Engineer: The target is the cobalamin biosynthesis protein CbiX, from unclassified Verrucomicrobiota: MPAKKKTGVLLVTHGSKLKEANWSMFPIVRELRRRLGNDCIAPCFMELGRPDIPTAVQKLICRGCNHLFVHAFFLVPGKHLQNDIPSIVKEALKDHRGVSFEIGDAMFTDPGLTDLVEQRLSHLLAGDNAIG

The starting nanobody is: QVQLQESGGGSVQAGGSLRLSCVASGSTFIFVLMDWYRQAPGKQRELVAGIFINGSTTYGDFVKGRFTISRDNAKNTVYLQMDSLKPEDTAVYYCAAWATDDAEDYDQYWGHGTQVTVSS

The two are predicted to dock like this:
């Protein structure tokens, strides 16, 4: 029988020297797991945070994932998204030939990002009709 | 190693109150997110409440203001004050935490659970 597809999600950020900035990913992971009904969602960091990408890849494989969706919290498709992350994931999977991956687009291509920014700016730009 | 120990469960009449506690141990760990879940027999486990290290809280919809989560970061302890208890609240209540140290530990840790029984 063919193996069932089990998709794991890597939530990748660059990382920060400020530990609290890195920790803000944990409530996001908890909520995404809950809302999507999927426990195979793992945070990871390129630098300055733990776990790193190879570690998160191995944890998802150990949970039985055979396909990995890589979502990077990057606004624009720079060198990290186009080159570094694919290379790191490919190397981490070199001994796991039954595991495939794909990388999501940069967030700036999502029209929802513009909608969010518009929403935040609308209050600022509408002028203030102070009623007292 | 991270260990989570719940206490404060027990039996109470409908309309009563209980206060649950969960002590997290692991002296090199920072407990970033601490949650209470519950599971009744034959049901899926569901989030009751969660509290982030900065004090921000989340509540399951069924709570409707009856429960209050709080934490003492110095003691690595999370509390769940449960008021106006109903028979439907009967379940095993589990403490869970996301903890980190300088190691690569990003998964949730779970306690053994404490039984809460609410009789009509």
């Amino acid at each position: 029988m063919p193996a069932k597809k089990k998709t794991g999600v890597l939530l990748v950020t660059h990382g920060s020297k400020l530990k609290e900035a890195n920790w803000s990913m944990f409530p996001i992971v908890r909520e995404l797991r809950r809302r999507l009904g999927n426990d195979c969602i793992a945070p990871c960091f390129m630098e300055l945070g733990r776990p790193d990408i190879p570690t998160a890849v191995q944890k998802l494989i150990c949970r039985g994932c055979n396909h990995l969706f890589v979502h990077a919290f990057f606004l624009v498709p720079g060198k990290h998204l186009q080159n570094d992350i694919p290379s790191i994931v490919k190397e981490a999977l070199k001994d796991h030939r039954g595991v495939s991956f794909e990388i999501g687009d940069a967030m700036f291509t999502d029209p929802g990002l513009t909608d969010l920014v518009e929403q935040r700016l609308s209050h600022l730009l509408a002028g203030d009709n102070a009623i007292g | 190693q991270v260990q989570l120990q719940e206490s404060g469960g027990g039996s109470v009449q409908a309309g009563g109150s209980l206060r649950l506690s969960c002590v997290a141990s692991g002296s090199t760990f920072i407990f970033v997110l601490m949650d209470w879940y519950r599971q009744a027999p034959g049901k899926q486990r569901e989030l009751v409440a969660g509290i982030f290290i900065n004090g921000s809280t989340t509540y399951g919809d069924f709570v409707k203001g009856r429960f209050t989560i709080s934490r003492d970061n110095a003691k690595n302890t999370v509390y769940l004050q449960m008021d106006s208890l109903k028979p439907e609240d009967t379940a095993v209540y589990y403490c869970a935490a996301w903890a980190t140290d300088d190691a690569e530990d990003y998964d949730q840790y779970w306690g053994h659970g404490t039984q809460v029984t609410v009789s009509s």

Analyst: All structures and outcomes here are computed predictions, and none has been confirmed by experiment.

Engineer: Numbering each chain sequentially, what happens when the binder gets leucine in place of Asp35 and tryptophan in place of Asp102?

Analyst: The design comes out behind in the prediction. Asp35, in CDR1, forms a salt bridge with target Arg30, and Asp102, in CDR3, makes a backbone hydrogen bond to target Arg50. The variant cannot be placed reliably. Leucine cannot pair with a charge, which may matter, but either swap could be responsible. The starting sequence remains the working design.

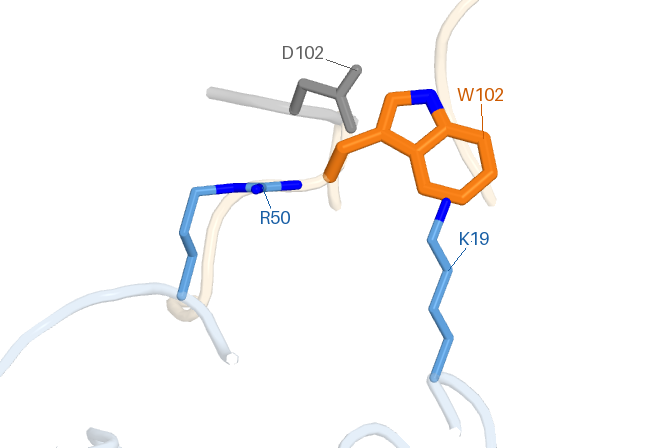
Tryptophan in place of Asp102, laid onto the earlier pose, with the old side chain gray, the new one orange, and target Lys19 and Arg50 blue. Each close-up shows one of several predicted models, with close polar atoms joined by dashes; some don't hold up in repeat predictions, and the text doesn't count them.

Engineer: What about valine in place of Thr58 and proline in place of Asp102?

Analyst: Computed binding is about the same, so neither is kept. In CDR2, Thr58 grazes target Arg30 and Glu31, and valine grazes only Arg30. Proline gives up the hydrogen bond to target Arg50, which suggests that bond is dispensable, although nearby packing also shifts.

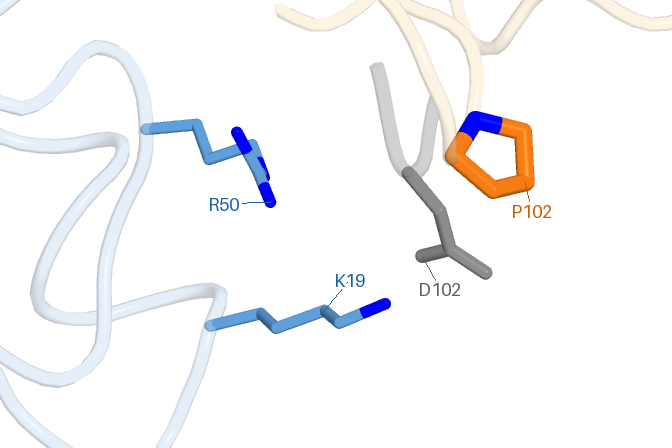
Proline in place of Asp102, with target Lys19 and Arg50.

Engineer: And leucine in place of Asp107?

Analyst: The prediction hardly moves, and the swap is dropped. Neither side chain at this CDR3 position holds a lasting contact with the target. Binder Glu104 stops resting against target Arg50, at no apparent cost.

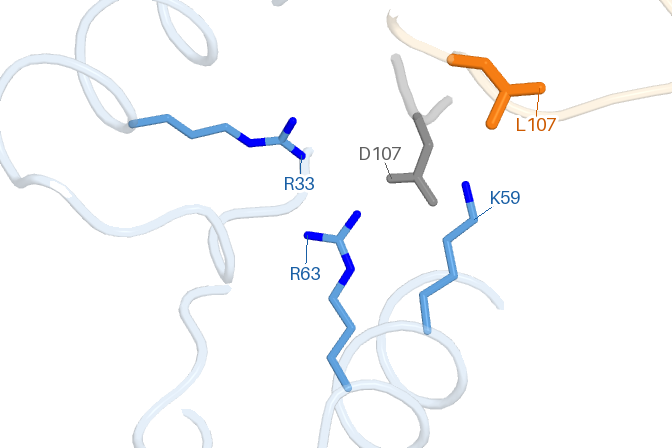
Leucine in place of Asp107, with target Arg33, Lys59 and Arg63.

Engineer: What does methionine in place of Trp98 do?

Analyst: It brings a predicted gain and enters the working design. In CDR3, Trp98 lies against target Arg33, whereas methionine settles against Phe26 on the same target helix. A slim, flexible, nonpolar chain may fit against that aromatic ring more easily than a rigid indole can.

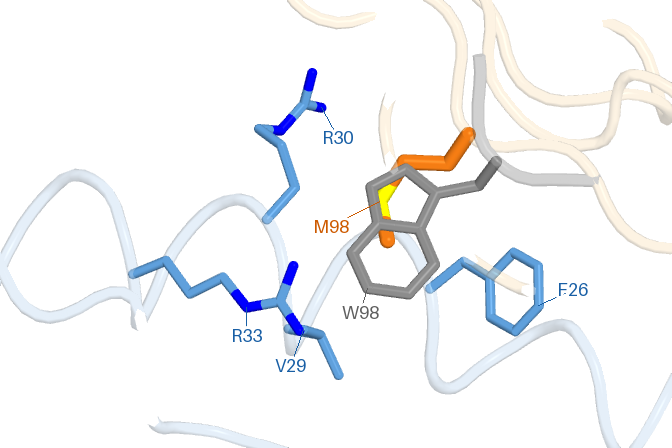
Methionine in place of Trp98, with target Phe26, Val29, Arg30 and Arg33.

Engineer: How about aspartate in place of Phe52 with glycine in place of Glu104?

Analyst: Computed binding goes down, and both are discarded. Phe52, in CDR2, covers target Trp23 and Pro27, while aspartate finds no stable partner. Glycine keeps only a trace of Glu104's contact with target Arg50, and binder Thr100 leaves target Trp23. A charge probably suits that nonpolar patch poorly, though this design doesn't separate the swaps.

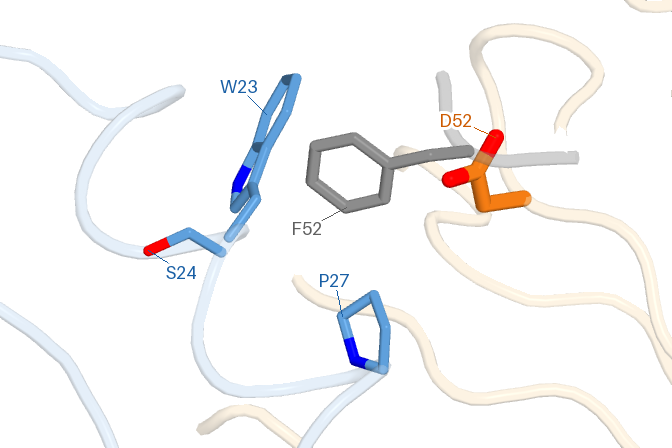
Aspartate in place of Phe52, with target Trp23, Ser24 and Pro27.

Engineer: Suppose there is threonine in place of Asp35 and glycine in place of Asp102?

Analyst: That is a large predicted loss, so the working design stands. In it, Asp35 pairs with target Arg30, and Asp102 now has a salt bridge to target Lys19 as well as its bond to Arg50. The variant has no dependable placement. Removing both charges may be the cause, and glycine may also loosen the loop.

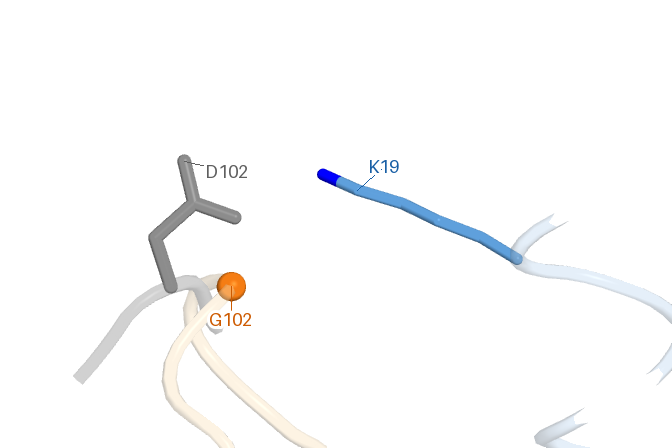
Glycine in place of Asp102, laid onto the earlier pose, with target Lys19.

Engineer: What comes of isoleucine in place of Ala103 and threonine in place of Tyr106?

Analyst: The design is roughly level in the prediction and isn't adopted. Ala103 only brushes target Arg50, while isoleucine makes a backbone hydrogen bond to it. Tyr106 lies against target Phe26, Pro43 and Pro51, and the smaller threonine loses Pro51. These CDR3 changes may cancel, or each may matter little.

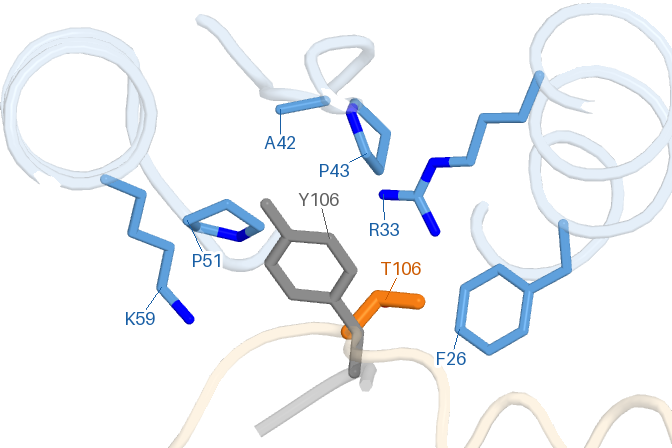
Threonine in place of Tyr106, with target residues including Phe26, Pro43 and Pro51.

Engineer: And leucine in place of Ile53?

Analyst: That design is predicted to bind more weakly, so isoleucine stays. Ile53, in CDR2, sits against target Trp23, and with leucine the binder's position becomes uncertain. The two side chains match in size and are both nonpolar, so the fit probably depends on isoleucine's branching close to the backbone.

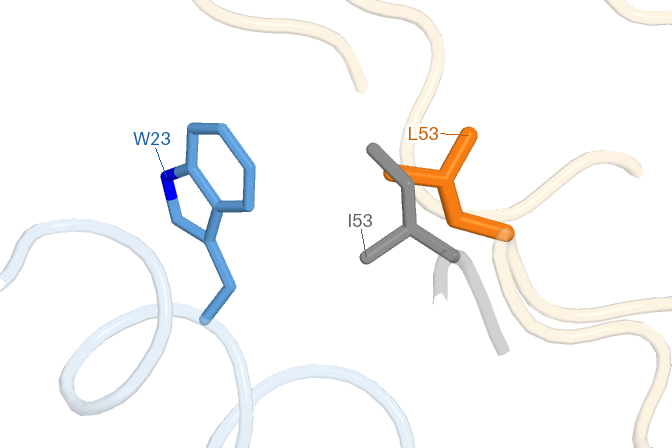
Leucine in place of Ile53, with target Trp23.

Engineer: What about threonine in place of Val32 and tryptophan in place of Phe52?

Analyst: The pair comes out far behind in the prediction and is dropped. Val32, in CDR1, touches target Trp23 and Phe26, and Phe52 touches target Trp23 and Pro27. No trustworthy arrangement emerges for the variant. Threonine brings a hydroxyl to a nonpolar patch and tryptophan adds bulk, so either might disturb it.

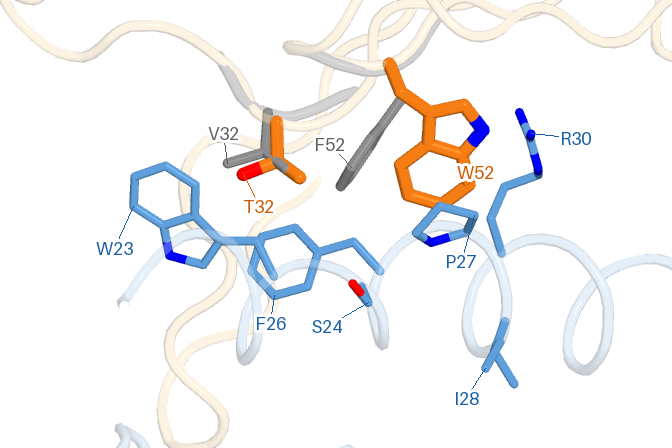
Tryptophan in place of Phe52 and threonine in place of Val32, laid onto the earlier pose, with target residues including Trp23, Phe26 and Pro27.

Engineer: How does methionine in place of Leu33 fare alongside glycine in place of Asp102?

Analyst: It is a predicted loss, and neither carries forward. Leu33, in CDR1, leans on target Arg30, while Asp102 engages target Lys19 and Arg50. The new contacts are too uncertain to read. Both swaps add flexibility and glycine removes a charge, but their shares of the loss are unknown.

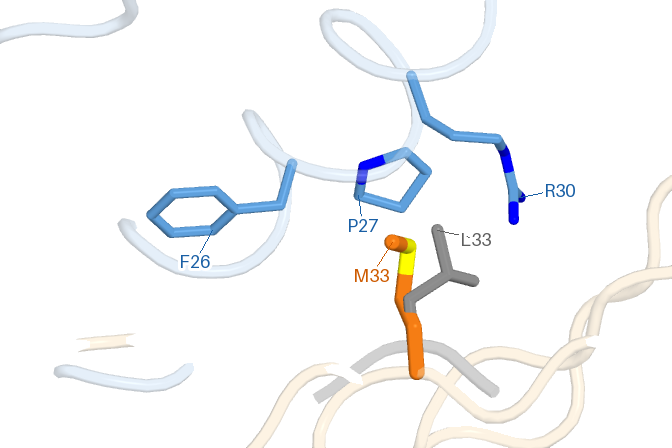
Methionine in place of Leu33, with target Phe26, Pro27 and Arg30.

Engineer: What does glutamate in place of Asp102 do?

Analyst: Computed binding is essentially unchanged, and aspartate stays. Glutamate keeps the backbone hydrogen bond to target Arg50 but loses the salt bridge to target Lys19. That bridge therefore seems to contribute little, as is common for charge pairs exposed to water.

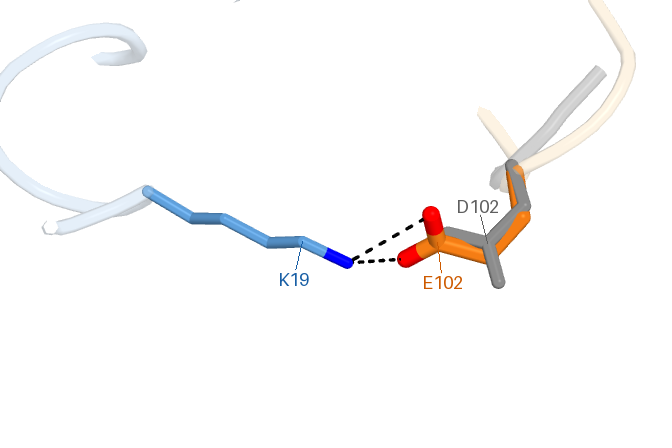
Glutamate in place of Asp102, with target Lys19.

Engineer: And glycine in place of Ile30 with glutamine in place of Gly50?

Analyst: Computed binding goes down sharply, so both are rejected. Binder Ile30, in CDR1, rests on target Trp23, and binder Gly50, in CDR2, just reaches target Arg30. The variant doesn't settle into a credible complex. One swap strips away nonpolar surface and the other may crowd the arginine, and either could explain the drop.

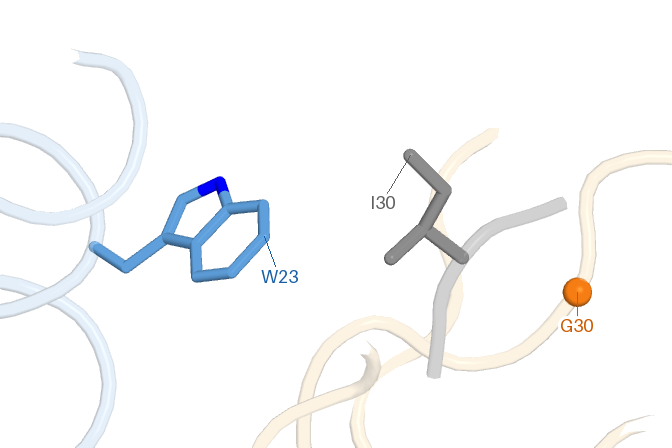
Glycine in place of Ile30, with target Trp23.

Engineer: What happens with serine in place of Phe52?

Analyst: The design falls behind in the prediction, and phenylalanine stays. Its ring covers target Trp23 and Pro27, whereas serine merely skims Pro27. Binder Leu33 gains contact with target Phe26, and binder Asp35 with target Arg30, but these apparently cannot make up for the missing ring.

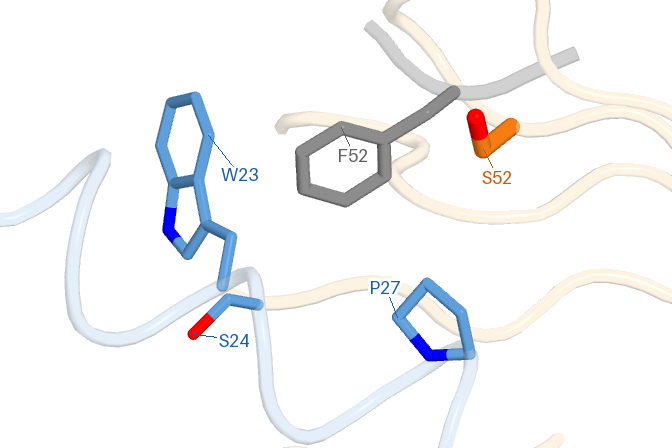
Serine in place of Phe52, with target Trp23, Ser24 and Pro27.

Engineer: And tryptophan in place of Phe52, by itself?

Analyst: It is predicted to bind much more weakly and isn't kept. The fit against target Trp23 and Pro27 gives way to an unresolved placement. This swap could thus account for the earlier loss alongside threonine at 32. Since serine also loses, the site seems to favor a nonpolar group of about phenylalanine's size.

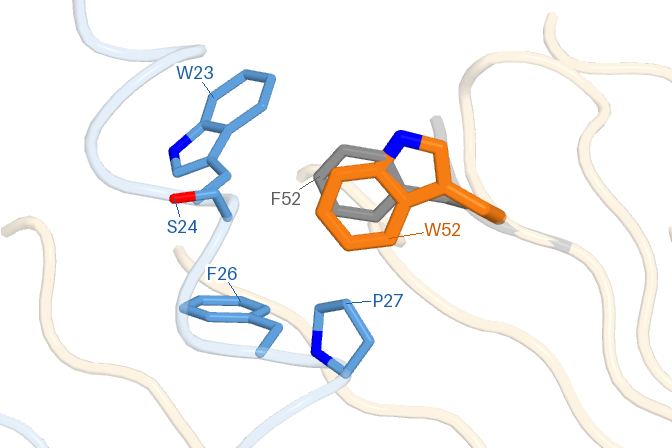
Tryptophan in place of Phe52, with target Trp23, Ser24, Phe26 and Pro27.

Engineer: What about proline in place of Thr58 and asparagine in place of Asp102?

Analyst: The prediction is about even, leaving the working design as it is. Proline loses Thr58's faint contact with target Arg30, and asparagine only brushes target Lys19 and Arg50, where aspartate bonds to both. Binder Tyr59 picks up target Glu31 and binder Tyr106 picks up target Ala42, which may compensate.

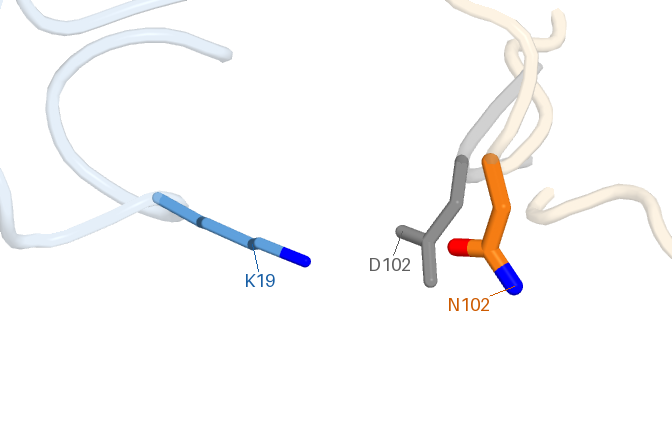
Asparagine in place of Asp102, with target Lys19.

Engineer: How do phenylalanine in place of Ile30 and tyrosine in place of Thr100 fare?

Analyst: Computed binding goes up, and both join Met98 in the working design. Phenylalanine meets target Trp23, as isoleucine does. In CDR3, tyrosine keeps threonine's contacts with target Trp23 and Phe26 and also reaches Arg50. Binder Ala103 gains a backbone hydrogen bond to that arginine, and binder Asp105 settles against target Arg50 and Pro51. The longer ring may help seat CDR3 across the target's helix and loop, but the credit belongs to the pair.

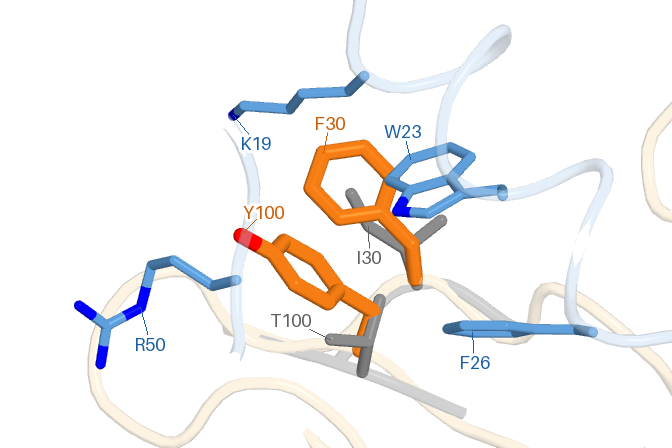
Tyrosine in place of Thr100 and phenylalanine in place of Ile30, with target Lys19, Trp23, Phe26 and Arg50.

Engineer: What about aspartate in place of Thr58 and aspartate in place of Gln108?

Analyst: This comes out ahead in the prediction and becomes the working design. Thr58's contact with target Arg30, by now a hydrogen bond, turns into a salt bridge, though the new charge sits near the like charge of target Glu31. In CDR3, Gln108 scarcely reaches target Arg33, while aspartate pairs with Arg33 and Arg63. Binder Tyr100 leaves target Trp23 and bonds to the backbone of target Arg50, and binder Glu104 takes over the bridge to target Lys19 from Asp102. Better charge matching plausibly explains the gain, though neither swap is tested alone.

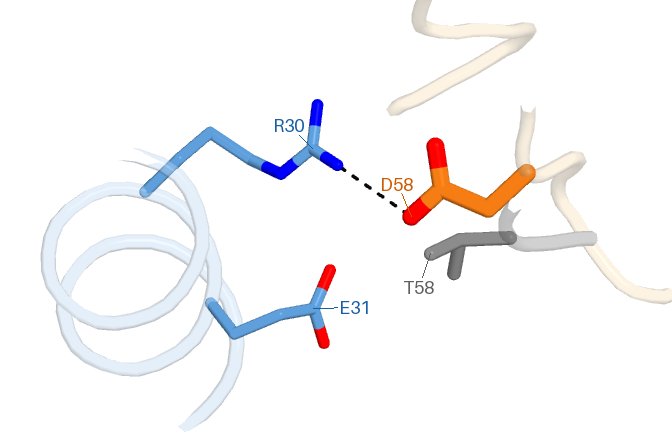
Aspartate in place of Thr58, with target Arg30 and Glu31.

Engineer: Which design is best overall?

Analyst: That one, carrying Phe30, Asp58, Met98, Tyr100 and Asp108. It comes out far ahead of the start in the prediction, with moderate confidence in its modelled interface. Its sequence is: QVQLQESGGGSVQAGGSLRLSCVASGSTFFFVLMDWYRQAPGKQRELVAGIFINGSTDYGDFVKGRFTISRDNAKNTVYLQMDSLKPEDTAVYYCAAMAYDDAEDYDDYWGHGTQVTVSS

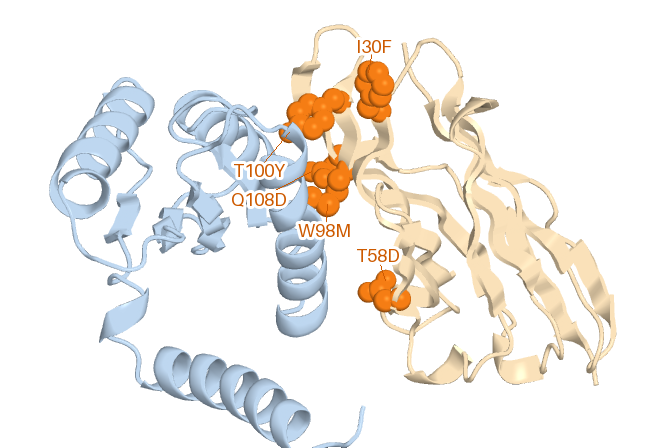
The whole final complex, with the target pale blue, the binder pale orange, and side chains that differ from the start as orange spheres.

Engineer: So what does this target want from a binder?

Analyst: The predictions favor closely fitted nonpolar side chains over target Trp23, Phe26, Pro27 and Val29, supplied by binder Val32, Phe52, Ile53 and Met98. The binder's aromatic Tyr100 and Tyr106 extend that cover toward target Arg50, Pro43 and Pro51.

Around this patch, they favor acidic groups facing the target's positive charges. Binder Asp35 and Asp58 pair with target Arg30, which binder Leu33 and Leu47 also flank. In CDR3, Asp108 meets target Arg33 and Arg63, while Glu104, Asp105 and Asp107 meet target Lys19, Arg50 and Lys59, respectively.

They argue against serine or tryptophan at binder position 52 and leucine at 53. Removing the charge at 35, or putting glycine at 30 or glutamine at 50, also looks risky, though that evidence comes only from paired swaps. Position 102 appears to tolerate glutamate, asparagine and proline, while glycine and tryptophan there occur only in pairs with a predicted loss.